# Interface edits in a minibinder against a prohead protease

The target was the prohead protease from Clostridiaceae.

Target sequence: MTRKEIFDIVDPIYPCYAIGEHEGECVDPYIVLKFDNQVQSMNNANCGWQFVHVFLYAPLGDITVLDEMLDKAQKPLNEKLEFTGDITPEIIENEKKAYFRRLKYKIPKEVI

Starting binder sequence: SAMMLLALIERLSRQVPNPAPHFIKLVGKIARSAREARRAGRPFKISKSRSQNVIRYFKRRGVSEKDIQELKDLLQQLLENN

The two are predicted to dock like this:
């Protein structure tokens, strides 16, 4: 599953950016995708995992916007990716003036 | 002006099938903000975040660099000083 295919899962629902791409403060809800290191499976040297971090940003003022983002993003992501169960607490990101949470997903990946 | 921006967005949107729901909402918010500024007698201004959102939306959907530059130039004139 490619970076573009994962972007296309959430991009219809919320504007979606790569790491470091969003500029300015959070005025409207948006998502950032970050791709992380592959990990080799202990049971199969040719298999591993690619992790995908899904960052949710919601403007300060109404925390229920973040709750809505979580609900709307998780449904299509859970259909195509495996959720690791790793989700951050609610955090205020001062530079963006936003509420923030991160979901962690994984994709099986063949490694050489 | 706000009217020029909304007209350009509409023109570029005809080139991009199946508009994303979040973009439809964004355009509605921009139009509402323009009406509020007009009603208050103030010039319309757009945030950096919304400007980036509009530009990026059309770039990702294959709008030509010439049209993107036209969009950028117009948005630059309307940016808030923040």
């Amino acid at each position: 599953m490619t970076r573009k295919e994962i972007f296309d899962i959430v991009d219809p629902i919320y504007p979606c950016y790569a790491i470091g791409e969003h500029e300015g403060e959070c005025v409207d809800p948006y998502i950032v995708l970050k791709f992380d290191n592959q990990v080799q499976s202990m049971n199969n040297a040719n298999c591993g995992w690619q992790f995908v971090h899904v960052f949710l940003y919601a403007p300060l003022g109404d925390i229920t916007v973040l709750d809505e983002m979580l609900d709307k993003a998780q449904k299509p992501l859970n259909e195509k990716l495996e959720f690791t169960g790793d989700i951050t607490p609610e955090i205020i990101e001062n530079e963006k003036k936003a509420y923030f949470r991160r979901l962690k997903y994984k994709i099986p990946k063949e490694v050489i | 002006s706000a009217m020029m921006l909304l007209a350009l967005i509409e023109r570029l949107s005809r080139q991009v099938p199946n508009p994303a729901p979040h973009f439809i909402k964004l355009v509605g918010k921009i139009a509402r903000s323009a009406r509020e500024a007009r009603r208050a007698g103030r010039p319309f201004k757009i945030s950096k975040s919304r400007s980036q959102n509009v530009i990026r939306y059309f770039k990702r959907r294959g709008v030509s660099e010439k049209d993107i530059q036209e969009l950028k130039d117009l948005l630059q004139q309307l940016l808030e000083n923040n």

All structures and binding outcomes here were predicted by computer, and none was measured.

## Helix 2, helix 3 and the scaffold

The first mutant changed A to Q at binder position 20, P to L at position 21 and K to R at position 48. The predicted outcome was a large loss of affinity. A20 had rested against target P12, P21 had grazed it, and K48 had formed a salt bridge with target E23. The mutant could not be placed reliably, perhaps because larger side chains crowded target P12. The starting binder remained the reference, the best design so far, on which each new mutant was built.

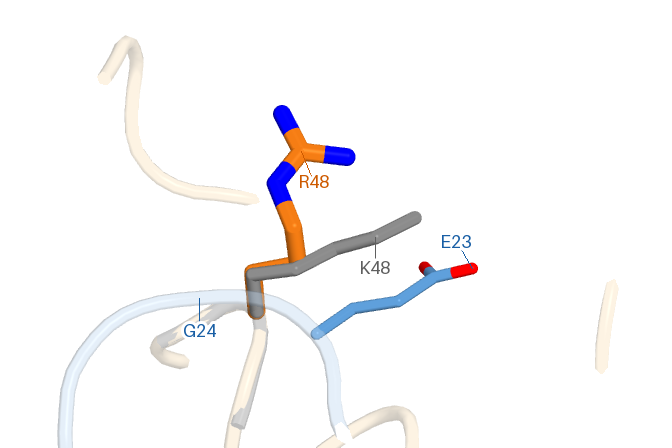
K to R at position 48, overlaid on the reference pose near target E23 and G24, with the old side chain gray, the new one orange and target residues blue. The close-ups each come from a single predicted structure, whose polar contacts are dashed; some don't hold up in repeat predictions, and the text doesn't count them.

Benchmarked against the reference, the mutant with Q to K at position 77 ranked about equally for predicted binding. Neither side chain steadily contacted the target from this helix 4 site. Elsewhere, K48 lost its salt bridge and S49 its packing against target V27, apparently at little cost. The edit was not kept.

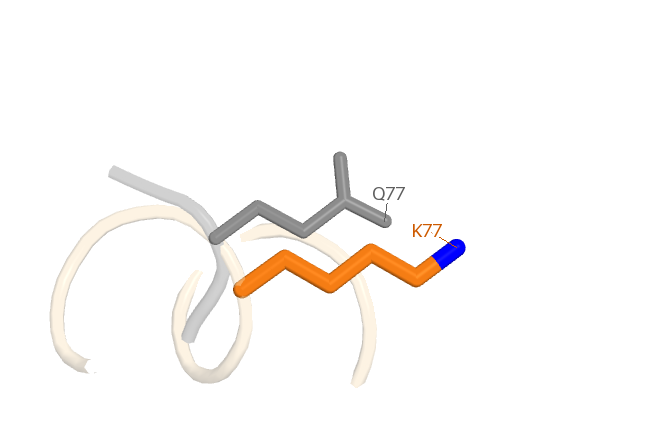
Q to K at position 77, with no target residue close enough to draw.

With H to R at position 22, K to S at position 48 and N to F at position 53, binding was expected to weaken greatly. Binder H22, in helix 2, had lain along target P12 through P15 and hydrogen-bonded to the backbone of target D11, while N53 had touched target P15. No dependable complex emerged to separate the effects, and the edits were dropped.

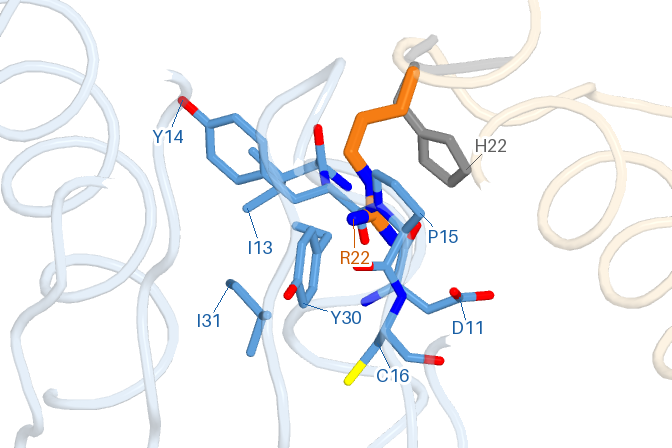
H to R at position 22, overlaid on the reference pose near target D11, I13, Y14 and P15.

For S to E at position 49 and Q to N at position 52, the prediction was a large loss of affinity. In helix 3, S49 had hydrogen-bonded to target H22 and the E25 backbone, and Q52 to the backbone of target E21 and E23. This acidic loop may have repelled glutamate, and asparagine may have been too short, but the mutant's placement was uncertain. The reference stood.

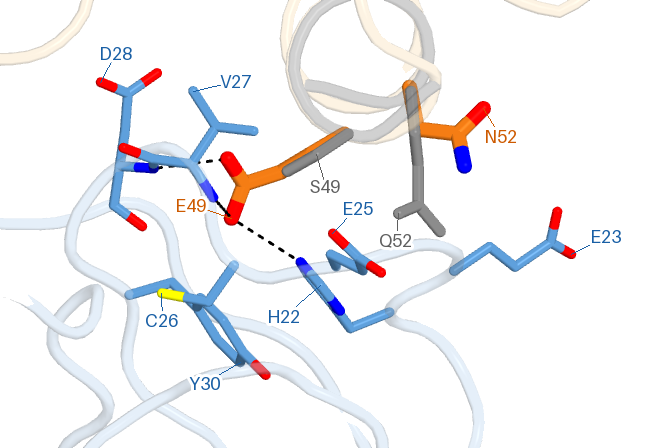
S to E at position 49 and Q to N at position 52, near target H22, E23, E25 and V27.

The mutant with N to L at position 53 and R to M at position 60 ranked far below the reference for predicted binding and was discarded. R60 had packed against target F7 and paired with target D8 and D11. Methionine cannot form such salt bridges, a plausible cost, although no reliable binding mode was found and leucine may also have contributed.

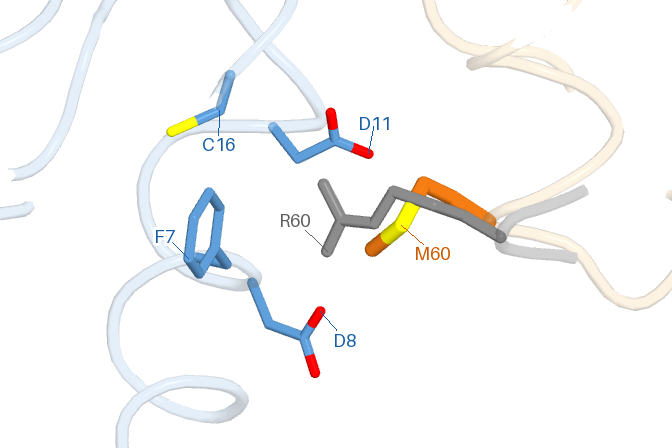
R to M at position 60, near target F7, D8, D11 and C16.

When H to W at position 22, Q to K at position 52 and R to H at position 60 were introduced, modelled binding weakened sharply. The edits replaced residues that had engaged both the region around target D11 and the loop at target E21 to E23. Without a trustworthy new structure, none could be singled out, and none was carried forward.

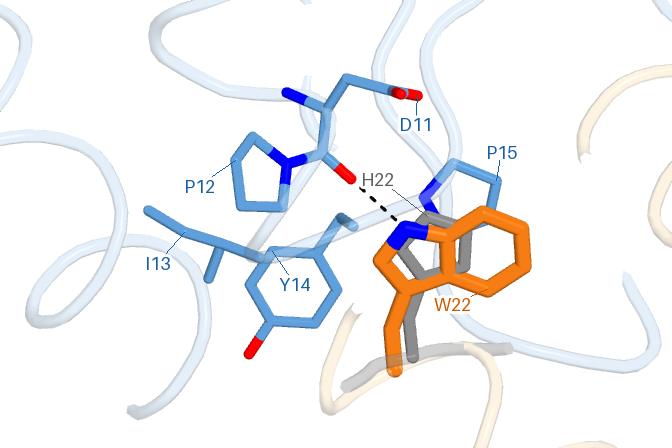
H to W at position 22, near target D11 through P15.

The next mutant paired R to N at position 50 with R to D at position 56. Predicted affinity fell steeply, and the reference was retained. R50 had formed a salt bridge with target D28, and R56 with target E21. The new pose was unresolved, but removing positive charges and adding a negative one probably suited this acidic surface poorly.

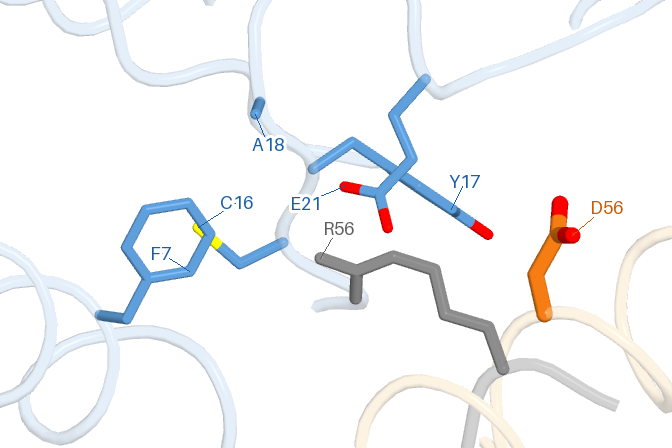
R to D at position 56, near target C16, Y17 and E21.

Against the reference, the mutant with H to W at position 22, K to R at position 25 and V to Q at position 27 ranked higher for predicted binding and replaced it. W22 kept the hydrogen bond to the target D11 backbone and the packing along P12 through P15, which its larger ring may have covered more fully. R25 still lay near the like charge of target K72, and binder position 27 made no steady contact before or after. Binder Q52 and N53 gained hydrogen bonds with target Y17, while Q52 lost its bond to the target E21 backbone. No single edit could be credited, but tryptophan was evidently tolerated in this setting.

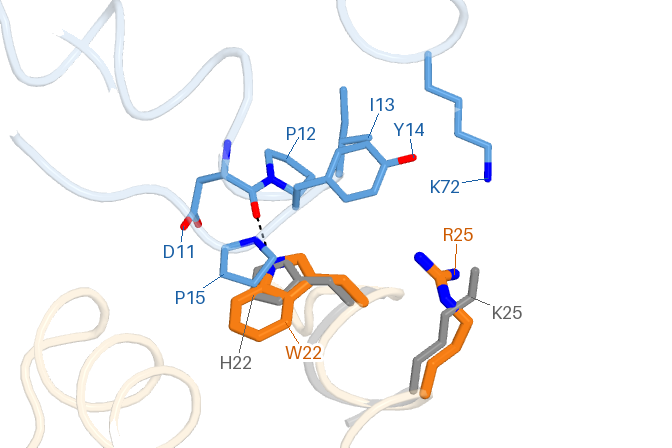
H to W at position 22 and K to R at position 25, near target D11 through P15 and K72.

## The helix 3 face along the target strand

For R to K at position 50 with R to A at position 60, the computed outcome was a large loss of affinity. In the reference, R50 lay against target V27 and paired with D28, while R60 lay against target F7 and D11. Lysine kept the charge but lacked arginine's broad guanidinium group, and alanine had little reach. Either could have mattered, as no credible complex was obtained, and both were dropped.

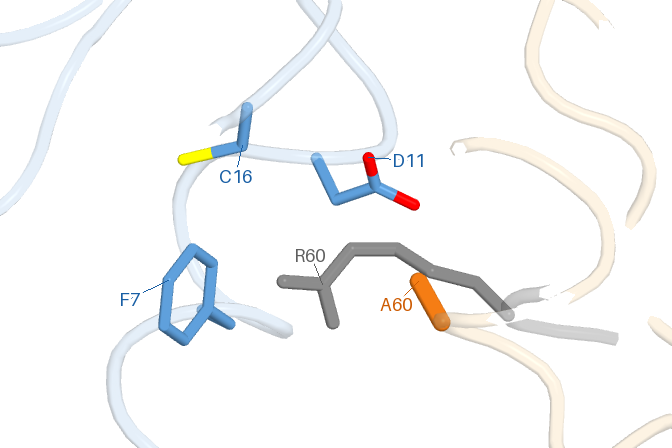
R to A at position 60, near target F7, D11 and C16.

With R to F at position 56 alone, binding was predicted to improve. Arginine's salt bridge to target E21 and hydrogen bond to the target C16 backbone were lost, and F56 packed against target Y17 and E21. Binder Q52 traded its hydrogen bond with target Y17 for one with the E21 backbone. An aromatic ring beside the tyrosine apparently outweighed the lost polar contacts. This mutant became the reference.

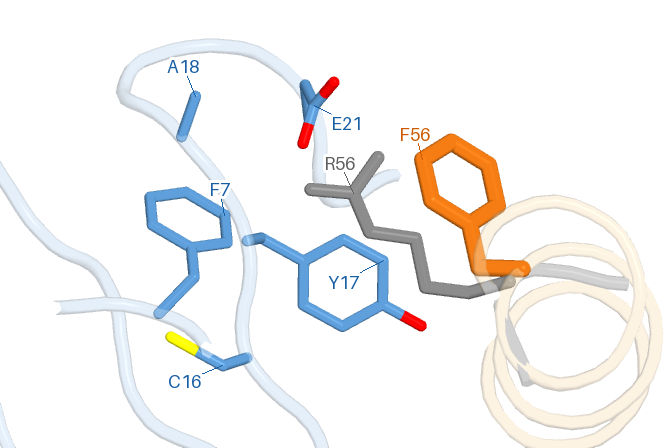
R to F at position 56, near target C16, Y17 and E21.

The mutant with S to G at position 1, N to S at position 53 and F to H at position 56 ranked lower for predicted binding and was set aside. Position 1 made no steady contact. S53 still hydrogen-bonded to target Y17 but lost the backbone bond to it and the packing against target P15. H56 bonded to the target C16 backbone and packed against C16 and Y17, but no longer E21. Reduced nonpolar packing may explain the decline.

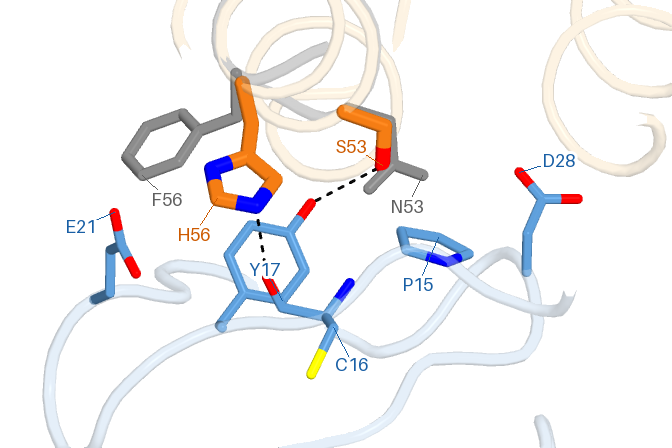
F to H at position 56 and N to S at position 53, near target P15, C16, Y17 and E21.

K to R at position 45 and N to H at position 53 together gave a predicted gain of affinity, and both were carried into the reference. Loop position 45 had no steady contact in either form. H53 preserved asparagine's hydrogen bonds to target Y17 and extended its packing from target P15 to Y17 and Y30. Nearby, S47 gained contact with target V27 and K48 with target G24, while S49 let go of target E25 and V27. A ring able both to pack and to hydrogen-bond was the likelier cause, although it was not tested alone.

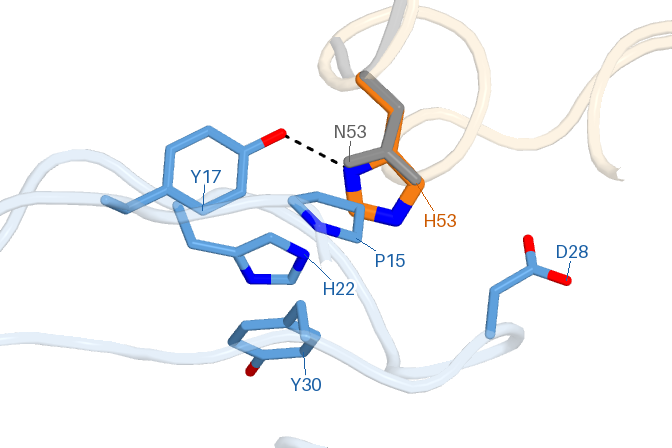
N to H at position 53, near target P15, Y17 and Y30.

## Helix 1 and the flanks of the interface

When M to R at position 4 was introduced, binding was expected to stay about the same. Neither residue made lasting contact with the target from helix 1, so the added charge presumably had no partner. The reference was unchanged.

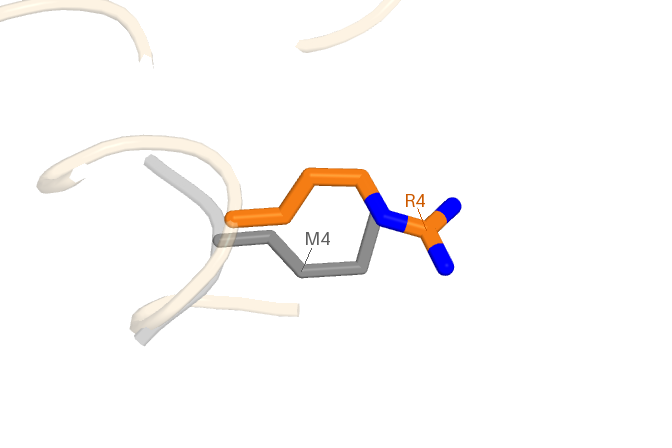
M to R at position 4, with no target residue close enough to draw.

Compared with the reference, the mutant with K to L at position 48 and R to A at position 60 ranked far lower for predicted binding. L48 still touched target E23 but lost the salt bridge and the contact with target G24. R60 had by then been bonding to the target C16 backbone and pairing with E21, whereas A60 only brushed target F7. Binder A20 and S47 also lost their packing. Weaker charge complementarity was a likely reason, and neither edit was kept.

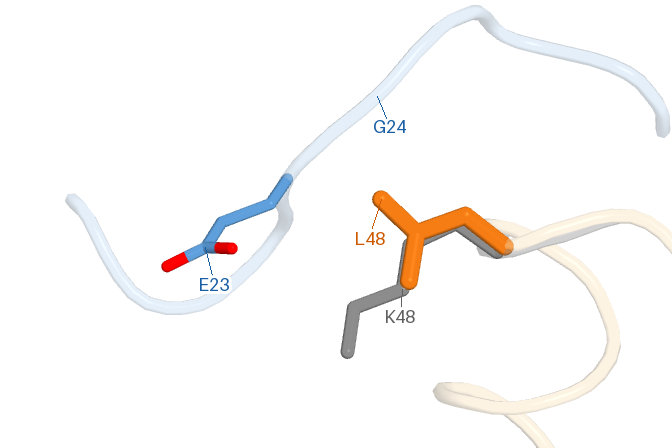
K to L at position 48, near target E23 and G24.

For R to V at position 50 alone, the predicted outcome was a large loss of affinity. Arginine had packed against target V27 and D28 and formed a salt bridge with the latter, while valine scarcely reached either. Binder K48 also lost contact with target G24. The site appeared to need length, positive charge or both, and R50 was retained.

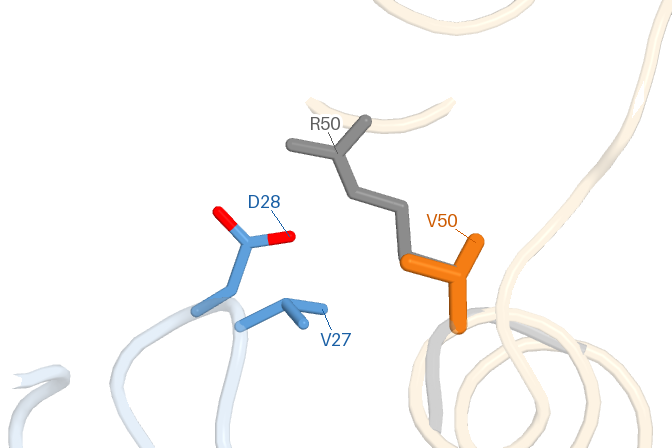
R to V at position 50, near target V27 and D28.

With K to D at position 29 and R to E at position 61, modelled binding weakened greatly. The salt bridge from K29 to target D28 gave way to neighboring negative charges, and E61 made no steady contact where R61 had paired with target D11. H53 also lost its backbone hydrogen bond with target Y17. Repulsion probably contributed, and both reversals were discarded.

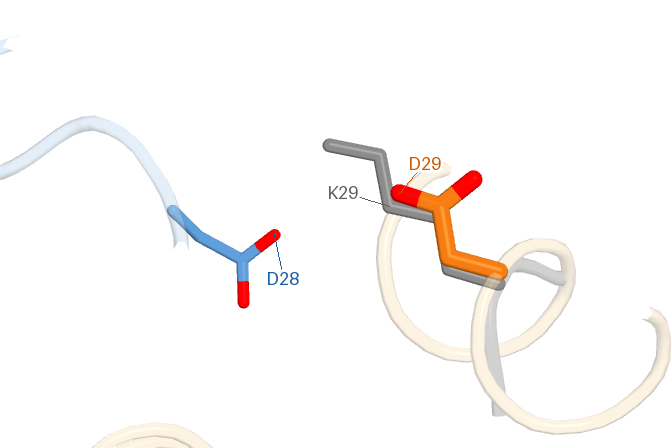
K to D at position 29, near target D28.

The mutant with W to V at position 22 and R to Q at position 60 ranked far below the reference for predicted binding and was not kept. Its position on the target was uncertain. Valine was probably too small to cover target P12 through P15 as tryptophan had, and glutamine could not reproduce the salt bridge to target E21.

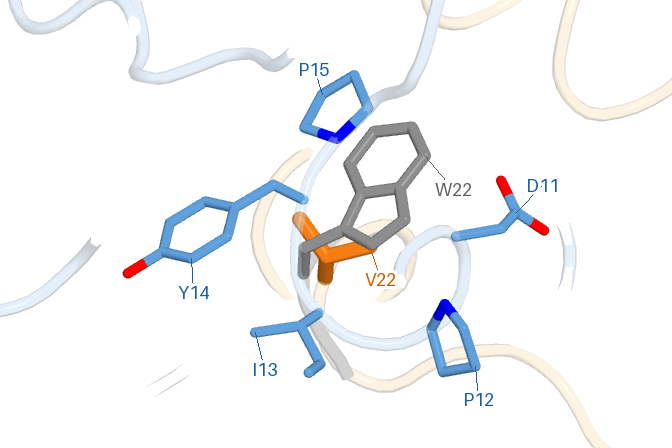
W to V at position 22, near target D11 through P15.

## The whole interface

The best design carried H to W at position 22, K to R at position 25, V to Q at position 27, K to R at position 45, N to H at position 53 and R to F at position 56. It ranked far above the starting binder for predicted binding, and its interface was modelled with confidence.

Final binder sequence: SAMMLLALIERLSRQVPNPAPWFIRLQGKIARSAREARRAGRPFRISKSRSQHVIFYFKRRGVSEKDIQELKDLLQQLLENN

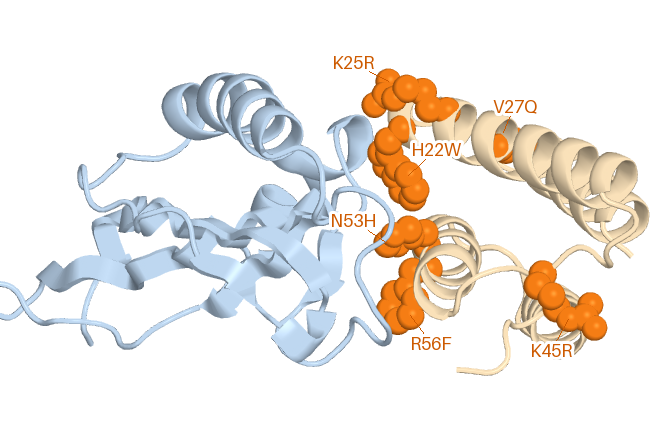
The final complex, with the target pale blue, the binder pale orange and side chains that differ from the start as orange spheres.

The predictions favored aromatic side chains against the target's P12 to Y17 stretch: tryptophan at binder position 22, a hydrogen-bonding histidine at 53 and phenylalanine at 56, although only the last was shown to help on its own. Beside these, they favored keeping compact A20 and P21 against target P12, and polar S49 and Q52 against the loop around target H22.

They also favored long, positively charged side chains facing the target's acidic residues: K29 and R50 at target D28, K48 at target E23, R60 at target E21 and R61 at target D11. The evidence was clearest for R50. Every mutant that replaced R60 also fared far worse, though always alongside other edits. The changes to avoid were acidic substitutions on this face, shortened contact residues, and salt bridges given up without compensating packing. Single edits away from the interface made little predicted difference.